# Mutations in an antibody Fv modelled against a bacterial clan AA aspartic protease

The starting design is an antibody Fv that sits against a largely β-stranded surface of its target, a bacterial clan AA aspartic protease. All structures and binding effects described here are computed predictions, not laboratory measurements.

Target sequence: MMMGSVNSRREAIIQFVVLGENHQRQAIKAVIDTGYTGFLTLPSAIITKLGLTWYMQEEGILGDGSLCMFNVFEATVIWDGQIKSIEINESETDPLVGMGLLDGYELNIQGFAGGLVTIKPLS

Starting design: VH: QVQLVQSGAEVKKPGASVKVSCKASGYIKLSKKVHWVRQAPGQGLEWMGWIDTTYGVTNYAQKVQGRVTMTADTSTSTAYMDLRSLRSDDTAVYYCARREAGSPNLVWGQGTTVTVSS VL: DIVMTQTPLSLSVTPGQPASISCKSSQSFLGDNVKLSLYWYLQKPGQPPQLLIYEVSKLDSGVPDRFSGSGSGTDFTLKISRVEAEDVGIYYCMQRREMQLTFGQGTKVEIK

The two are predicted to dock like this:
């Protein structure tokens, strides 16, 4: 079970470790975003600090029909006490946790500042 | 050029195990995930799983879960796939594959023929 | 798990005639940005698979422009405008999602 809290900006925050190249470790605070279907976004500065391996660029079609290139990196995280190998999308927003990492978990959010956030395995 | 060089062909009896190796050589940077894909005679490609060579994290296809173990030795740039309790329907060519950094393409090993017969 | 279903499983084609292969995913690729995970491979006899098309419709380097890919949602199509003798082999659609690879059953293309 993982625990976090709702911050003063009404964001549900969870903390976990991202493992970098050469055994680097970084604790990451991320906003839970159930509208994001990927695993995790990280800003370029954190990706560079961890020496994460560039995987590829992928094209996406945005809601207005325009094309956008996304940098994708390989990363390993410690999630609920387990090591998971995942893909990272590069984004300059605060780090986001998406439904990819929540797959198989129940998310509970007490919707007020200081409210409890829990992420529990669905058996 | 990067090559994935696999171990040689194997003939096994039912109930035995087989361990196939896949060694990376060359200059080009590869994804840390090594995929294993097999192909039975006259059949399609079947993904078996992957191993993350840095941290040893594995993800196995459900069909082979419980019978497969994937390992890696970073000091030799070699990945291994061990398939246990072999049956005649495990007869296949076994491929390793890794994505080349900056490319949509998978680099494939030459394949390892495993024959399971009485 | 995602299942990729190809139709037909076998094609016998007169040289110079078109061919079309369908691939259906059991699950939609989600969101406006998700369609990038579908690939087409050709496997010639005795060889590993070789990439033809990535990200639904993009030709790999050196692939002739008689090949084209299209599709969205759950339905994807590979077309060959004029089949040539060198196009013989087994064609696979493949989905890449979160580093997992899911292949269709394959479509054997033969010259009649």
């Amino acid at each position: 079970m993982m625990m976090g809290s709702v911050n003063s900006r009404r964001e549900a925050i969870i903390q976990f470790v991202v493992l970098g190249e050469n055994h680097q470790r970084q604790a990451i605070k991320a906003v839970i975003d159930t509208g994001y279907t990927g695993f995790l976004t990280l800003p370029s500065a954190i990706i560079t600090k961890l020496g994460l391996t560039w995987y590829m660029q992928e094209e996406g079609i945005l809601g207005d029909g325009s094309l956008c290139m996304f940098n994708v990196f390989e990363a390993t995280v410690i999630w609920d006490g387990q090591i998971k190998s995942i893909e990272i999308n590069e984004s300059e927003t605060d780090p986001l946790v998406g439904m990819g990492l929540l797959d198989g978990y129940e998310l509970n959010i007490q919707g007020f500042a200081g409210g409890l956030v829990t992420i529990k395995p669905l058996s | 050029q990067v090559q994935l060089v696999q171990s040689g062909a194997e003939v096994k009896k039912p109930g035995a195990s087989v361990k196939v190796s896949c060694k990376a050589s060359g200059y080009i940077k590869l994804s840390k995930k090594v995929h294993w894909v097999r192909q039975a005679p006259g059949q399609g490609l079947e993904w078996m799983g992957w191993i993350d060579t840095t941290y040893g994290v594995t993800n196995y296809a459900q069909k082979v879960q419980g019978r497969v173990t994937m390992t890696a030795d970073t000091s030799t740039s070699t990945a291994y796939m061990d398939l246990r309790s072999l049956r005649s329907d495990d007869t296949a060519v076994y491929y390793c594959a890794r994505r080349e950094a900056g490319s949509p393409n998978l680099v494939w090993g030459q394949g390892t023929t495993v024959t399971v017969s009485s | 798990d995602i299942v990729m279903t190809q139709t037909p499983l076998s094609l016998s084609v007169t040289p110079g005639q078109p061919a079309s292969i369908s691939c259906k995913s059991s699950q939609s690729f989600l969101g406006d940005n998700v369609k990038l995970s579908l690939y087409w491979y050709l496997q010639k006899p005795g060889q590993p698979p070789q990439l033809l098309i990535y990200e639904v419709s993009k030709l790999d380097s050196g692939v002739p422009d008689r090949f084209s890919g299209s599709g969205s949602g759950t339905d994807f199509t590979l077309k060959i405008s004029r089949v040539e003798a060198e196009d013989v082999g087994i064609y696979y659609c493949m989905q890449r999602r979160e580093m997992q690879l899911t292949f269709g059953q394959g479509t054997k293309v033969e010259i009649k």

Binder residues carry the prefix H: (heavy chain) or L: (light chain), and unprefixed residues belong to the target. Numbering runs sequentially along each chain and follows no antibody scheme.

In CDR-H2, H:Tyr55 rests on Leu19 and Thr76 and hydrogen-bonds to the Gly20 backbone, while H:Trp50, H:Asp52 and H:Val57 gather around Ser85. CDR-H1 reaches Thr53, Glu74, Thr76 and Ser85. The target's own Tyr55 meets H:Arg99, L:Arg96 and L:Met99, and L:Arg96 also forms salt bridges with Glu58 and Glu87.

## 1. H:D52T

H:D52T is predicted to leave the binder's hold on the target tighter than at the start. The aspartate lies against Ser85 and hydrogen-bonds to it, whereas threonine only grazes it. Nearby, H:Tyr55 gains contact with His23 and H:Val57 with Lys84, although H:Lys32 loses its hydrogen bond to Thr76. The benefit may therefore come from how the surrounding loop settles. The mutation is carried forward.

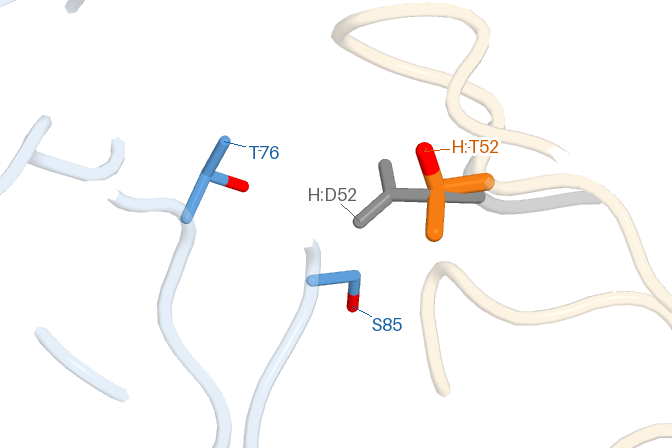
H:D52T beside Thr76 and Ser85, with the old side chain in gray, the new one in orange and target residues in blue. Only one of the repeated predictions is pictured each time, with dashes for its possible hydrogen bonds; the text goes by what most predictions agree on, which may be fewer bonds.

## 2. H:K32P

Against the best design so far, the H:K32P variant wins on predicted affinity. This CDR-H1 lysine now only skims Glu21, Tyr55 and Glu74. Proline sits against Thr53, a contact that H:Lys29 gives up. Because proline restricts the backbone, it may steady the loop while replacing a side chain that does little. The mutation is kept.

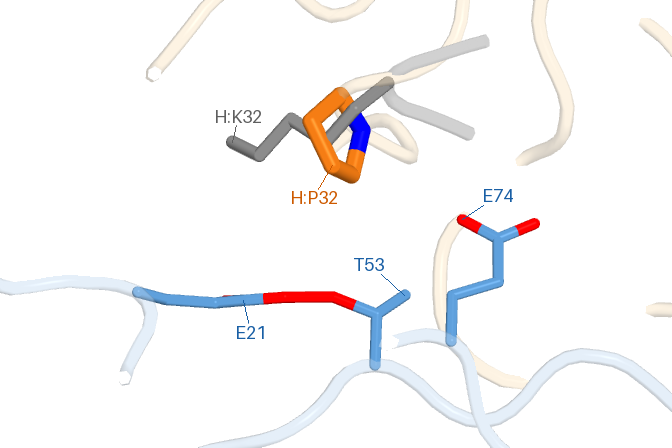
H:K32P with target residues Glu21, Thr53 and Glu74.

## 3. H:Y55L, H:R99Y and L:S37Y

For the variant with H:Y55L, H:R99Y and L:S37Y, the computed verdict is a severely impaired binder. It cannot be placed reliably on the target, so its contacts are unknown.

Beforehand, H:Tyr55 nestles among Leu19, His23, Thr76 and Ile83 and bonds to the Gly20 backbone. H:Arg99, in CDR-H3, bonds to the Trp54 backbone, leans on Tyr55 and pairs with Glu74, while L:Ser37, in CDR-L1, merely brushes Met56. Losing either heavy-chain side chain could be costly, but this step does not separate the three mutations. None is kept.

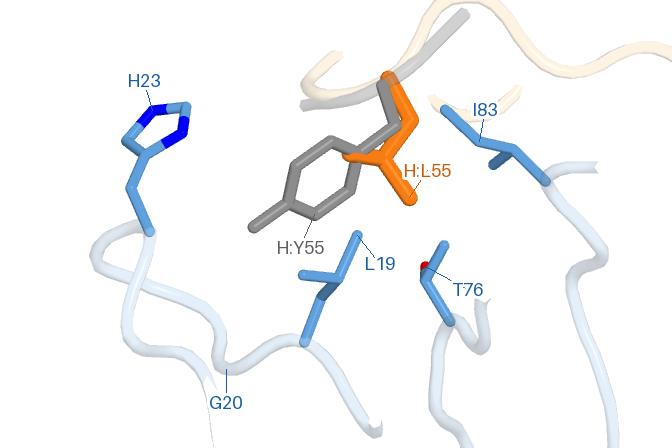
H:Y55L, with the variant laid onto the earlier design's pose, among Leu19, Gly20, His23, Thr76 and Ile83.

## 4. L:D32N, L:L36I and L:K58L

Together, L:D32N, L:L36I and L:K58L seem binding-neutral in the prediction. In CDR-L1, position L:32 trades faint contact with Gly35 and Thr37 for faint contact with Ile61, and L:Ile36 lacks the leucine's contact with Glu59. In CDR-L2, L:Leu58 loses the lysine's marginal reach to Met56. Meanwhile L:Glu98 meets Phe39 and L:Met99 meets Glu74, so small gains may offset small losses. The mutations are not retained.

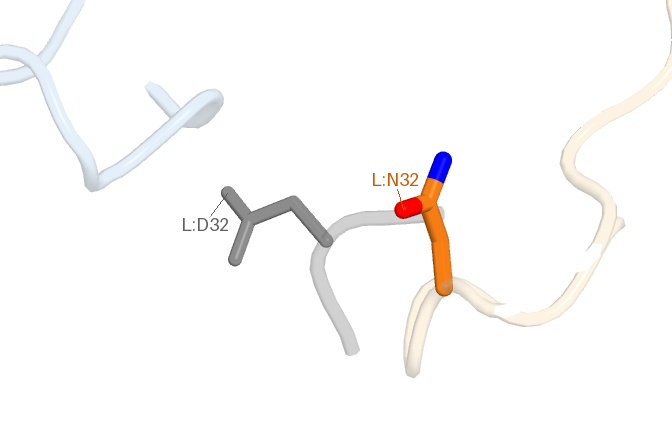
L:D32N, with the old binder laid onto the new pose and no target residue close enough to draw.

## 5. L:G31Y and L:V34R

The binder with L:G31Y and L:V34R is predicted to outbind the best design so far. Glycine makes no lasting contact, whereas L:Tyr31 lies on the target loop at Thr37 and Gly38. Valine only skirts the strand from Glu58 to Ile61, whereas the longer L:Arg34 presses against Glu58 and Phe70, bringing positive charge to an acidic area.

Neighbouring L:Asn33 and L:Lys35 gain backbone-to-backbone hydrogen bonds with Ile61 and Glu59, respectively, and the lysine's packing moves from Glu58 to Glu59. The larger side chains appear to seat CDR-L1 along this strand, though their separate shares are unknown. Both are carried forward.

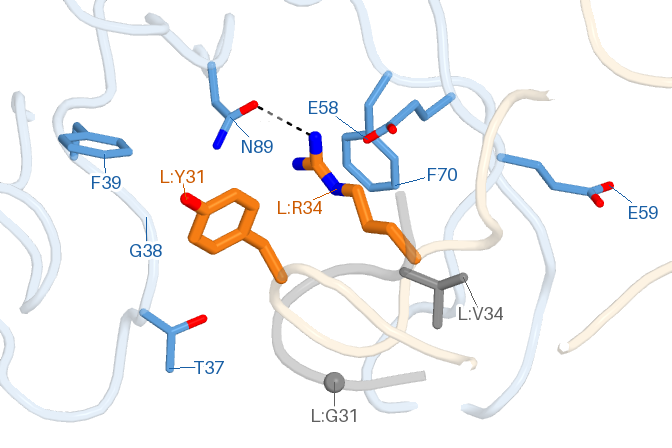
L:V34R and L:G31Y with Thr37, Gly38, Phe39, Glu58, Glu59, Phe70 and Asn89.

## 6. L:R97Y

L:R97Y leaves the modelled hold on the target looser than that of the best design so far. This CDR-L3 arginine lies against Met56 and Glu58 and forms a salt bridge with the latter. Tyrosine finds no stable partner, and the binder shifts. L:Arg96 gains a salt bridge to Glu87, but H:Pro32 parts from Thr53, L:Tyr31 parts from Thr37, and H:Lys33 loses its salt bridge to Glu74. A neutral ring seems a poor substitute for a flexible cation here, and the arginine stays.

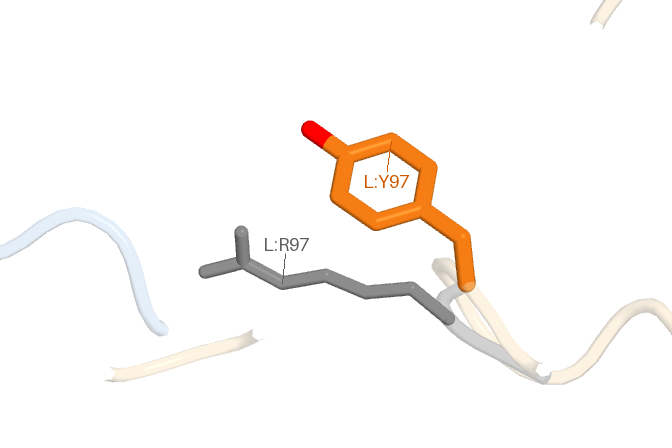
L:R97Y, with the old binder laid onto the new pose and no target residue near enough to show.

## 7. H:S103T, L:K35N and L:E98P

Against the best design so far, the variant with H:S103T, L:K35N and L:E98P loses on predicted affinity. Position H:103, in CDR-H3, only grazes Trp54 with either side chain. L:Asn35 loses the lysine's backbone pairing, packing and salt bridge with Glu59, and L:Pro98, in CDR-L3, loses the glutamate's backbone hydrogen bond to Glu87.

The rest of CDR-L1 gains contacts with Met56, Glu58 and Glu59 but gives up those with Thr37, Ile61 and Phe70. This rearrangement may explain the decline, which cannot be assigned to one mutation. The variant is set aside.

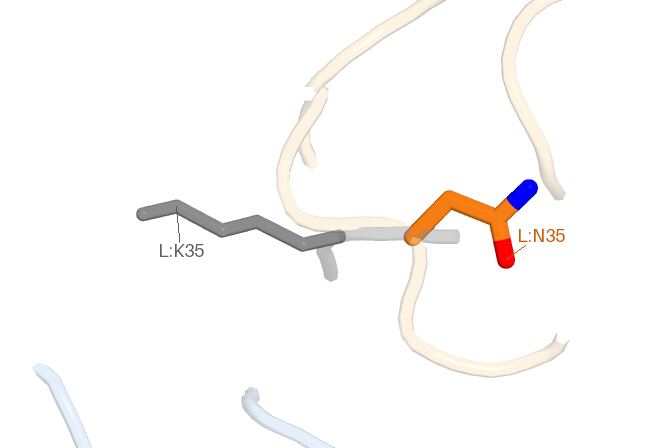
L:K35N, with the old binder laid onto the new pose and no target residue within drawing range.

## 8. L:K35N

For L:K35N alone, the computed verdict is a roughly equivalent binder. Asparagine gives up the salt bridge to Glu59 but stays on the strand through hydrogen bonds to Glu58 and the Glu59 backbone. L:Asn33 gains Phe70, and L:Arg34 reaches Val72 and pairs with Glu87. Against that, the links from H:Lys33 to Glu74, L:Tyr31 to Gly38 and L:Asn33 to Ile61 lapse. The lysine's charge thus appears dispensable, and this mutation by itself does not account for step 7. The best design so far is unchanged.

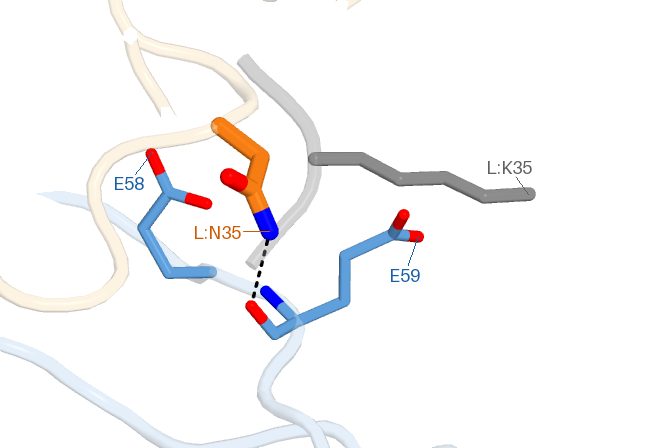
L:K35N beside Glu58 and Glu59.

## 9. H:Y55I

In the prediction, H:Y55I seems to hurt binding greatly. No dependable bound arrangement emerges. Isoleucine is hydrophobic but short and branched, so it probably cannot span Leu19, His23, Thr76 and Ile83, and it has no hydroxyl to offer the Gly20 backbone. This suggests that removing the tyrosine could also suffice to explain step 3, without clearing the other mutations there. H:Tyr55 stays.

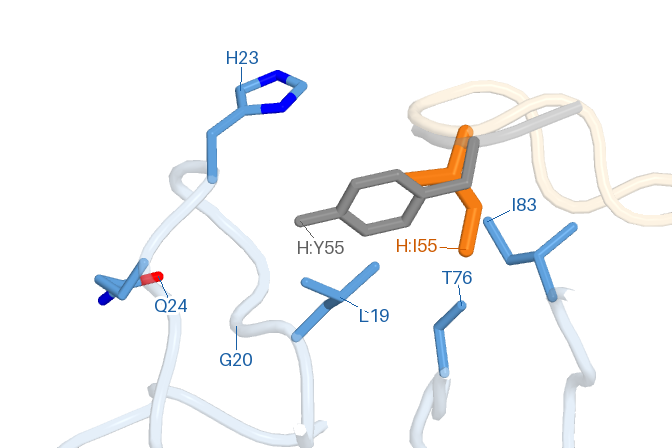
H:Y55I, with the variant laid onto the earlier design's pose, among Leu19, Gly20, His23, Gln24, Thr76 and Ile83.

## 10. L:R34H and L:R96L

The binder with L:R34H and L:R96L is expected to underperform the best design so far. L:His34 hydrogen-bonds to Glu87 in place of the arginine's contacts with Glu58 and Phe70. In CDR-L3, L:Leu96 still touches the target's Tyr55 but lacks the arginine's hydrogen bonds to it. The binder shifts, and heavy-chain links to Thr53, Trp54 and Glu74 are lost. Removing two cations beside an acidic surface is a plausible cause, though neither mutation is isolated. Both are dropped.

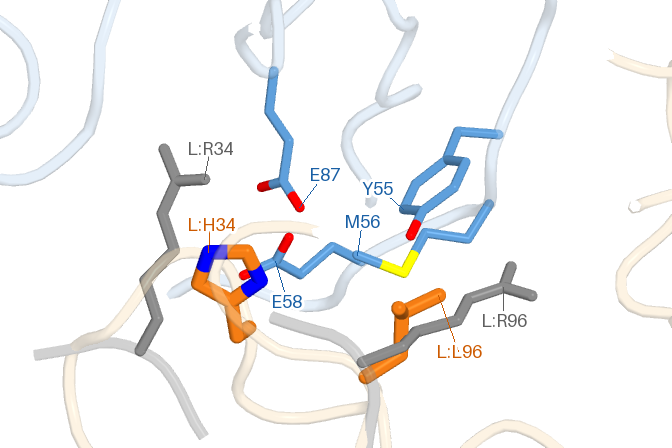
L:R34H and L:R96L, with the old binder laid onto the new pose, near Tyr55, Met56, Glu58 and Glu87.

## 11. H:T52D, L:K35N and L:E98P

H:T52D, L:K35N and L:E98P leave the predicted hold tighter than that of the best design so far. The restored H:Asp52 only brushes Thr76 and Ser85. L:Asn35 keeps the backbone pairing with Glu59 and replaces the salt bridge with a hydrogen bond, while L:Pro98 exchanges the bond to Glu87 for contact with Phe39. Elsewhere, H:Lys29 pairs with Glu21 and L:Arg97 extends over Val72 and Glu87, although CDR-H2 sheds contacts with Glu21, Ile83 and Lys84.

The same light-chain mutations accompany a decline in step 7, and threonine is favored at H:52 in step 1. Their effects appear to depend on context, in a way the contacts do not fully explain. All three mutations are carried forward.

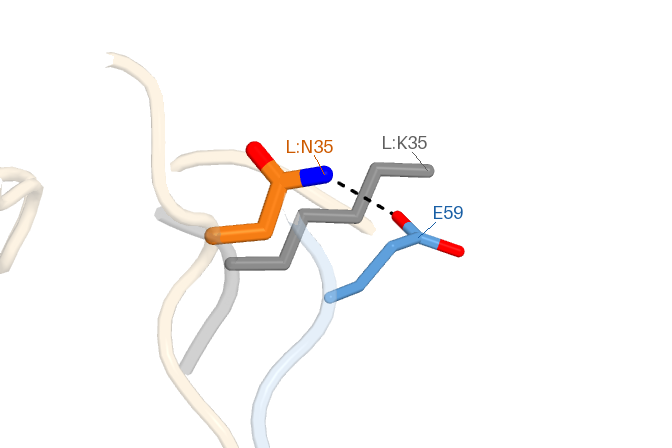
L:K35N beside Glu59.

## 12. L:R97Q

Against the best design so far, the L:R97Q variant loses heavily on predicted affinity. By now the arginine lies across Met56, Val72 and Glu87, forms salt bridges with Glu58 and Glu87, and hydrogen-bonds to Asn89. Glutamine maintains none of this. The binder moves, making other contacts with Tyr55, Met56 and Glu58 while CDR-L1 lets go of Tyr36 and Ile61. Taken with step 6, this points to a need for arginine's charge and reach, which polarity alone does not meet. The mutation is rejected.

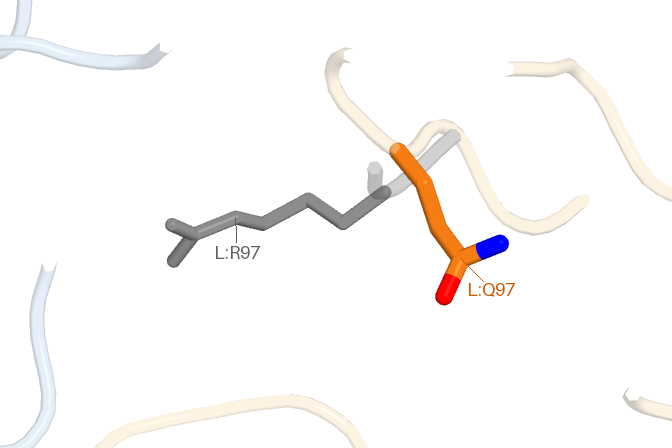
L:R97Q, with the old binder laid onto the new pose and no target residue close enough to appear.

## 13. H:W50G and L:P98R

For the variant with H:W50G and L:P98R, the computed verdict is a greatly impaired binder. Glycine removes the CDR-H2 tryptophan's contact with Ser85, whereas L:Arg98 still meets Phe39. H:Lys33 loses its salt bridge to Glu74, L:Asp32 leaves Tyr36, and L:Arg96 leaves Met56. Deleting a large ring may deprive nearby loops of support, but replacing proline could also loosen CDR-L3, and this step cannot distinguish the two. Neither mutation is kept.

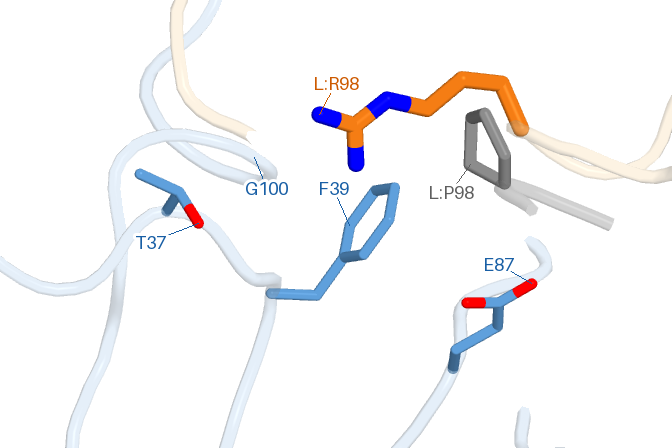
L:P98R with Thr37, Phe39, Glu87 and Gly100.

## 14. L:R34N

As modelled, L:R34N seems to hurt binding severely. Arginine lies against Glu58 and Phe70 and forms a salt bridge with Glu58, which the short, neutral asparagine scarcely reaches. L:Leu36 picks up Glu58 and L:Arg96 gains a hydrogen bond to Tyr55, but L:Asp32 loses Tyr36, L:Asn33 loses Ile61 and H:Pro104 loses Trp54. The arginine probably anchors CDR-L1, consistent with the poorer predictions for variants carrying valine or histidine here. It stays.

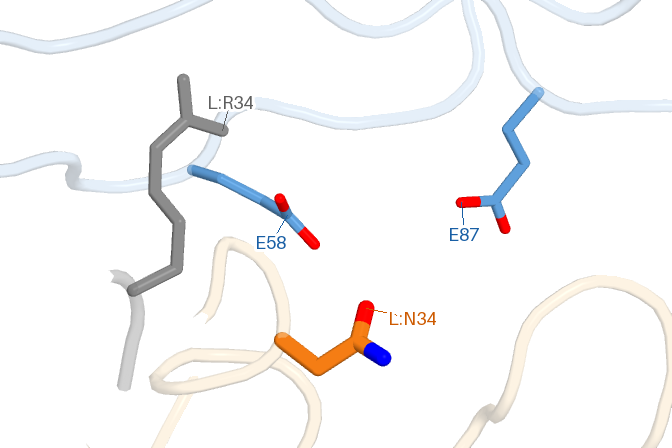
L:R34N, with the old binder laid onto the new pose, near Glu58 and Glu87.

## The final design and what the target wants

The best design overall comes from step 11. It differs from the start by H:K32P, L:G31Y, L:V34R, L:K35N and L:E98P, and it is predicted to bind far better, with a confidently modelled interface.

Final design: VH: QVQLVQSGAEVKKPGASVKVSCKASGYIKLSPKVHWVRQAPGQGLEWMGWIDTTYGVTNYAQKVQGRVTMTADTSTSTAYMDLRSLRSDDTAVYYCARREAGSPNLVWGQGTTVTVSS VL: DIVMTQTPLSLSVTPGQPASISCKSSQSFLYDNRNLSLYWYLQKPGQPPQLLIYEVSKLDSGVPDRFSGSGSGTDFTLKISRVEAEDVGIYYCMQRRPMQLTFGQGTKVEIK

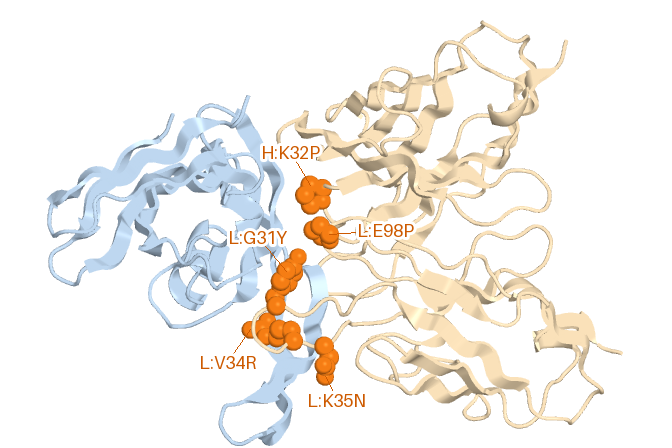
The final complex, with the target in pale blue, the binder in pale orange and side chains that differ from the start as orange spheres.

The predictions favor long, positively charged side chains facing the acidic patch at Glu58 and Glu87, and a tyrosine on the patch around Leu19, Gly20, His23 and Thr76. Single mutations support L:Arg34, L:Arg97 and H:Tyr55 most directly. They also favor retaining H:Arg99 and L:Arg96 around the target's Tyr55, and H:Trp50 at Ser85, although that evidence comes from combined mutations.

Around these anchors, the favored design has proline at H:32, an aromatic ring at L:31 over Thr37 and Gly38, and a CDR-L1 backbone paired with Glu59 and Ile61. Position L:35 accepts lysine or asparagine, while the preferences at H:52 and L:98 seem to depend on accompanying mutations. Above all, the predictions argue against replacing the anchoring arginines with neutral residues or exchanging H:Tyr55 for a smaller aliphatic side chain.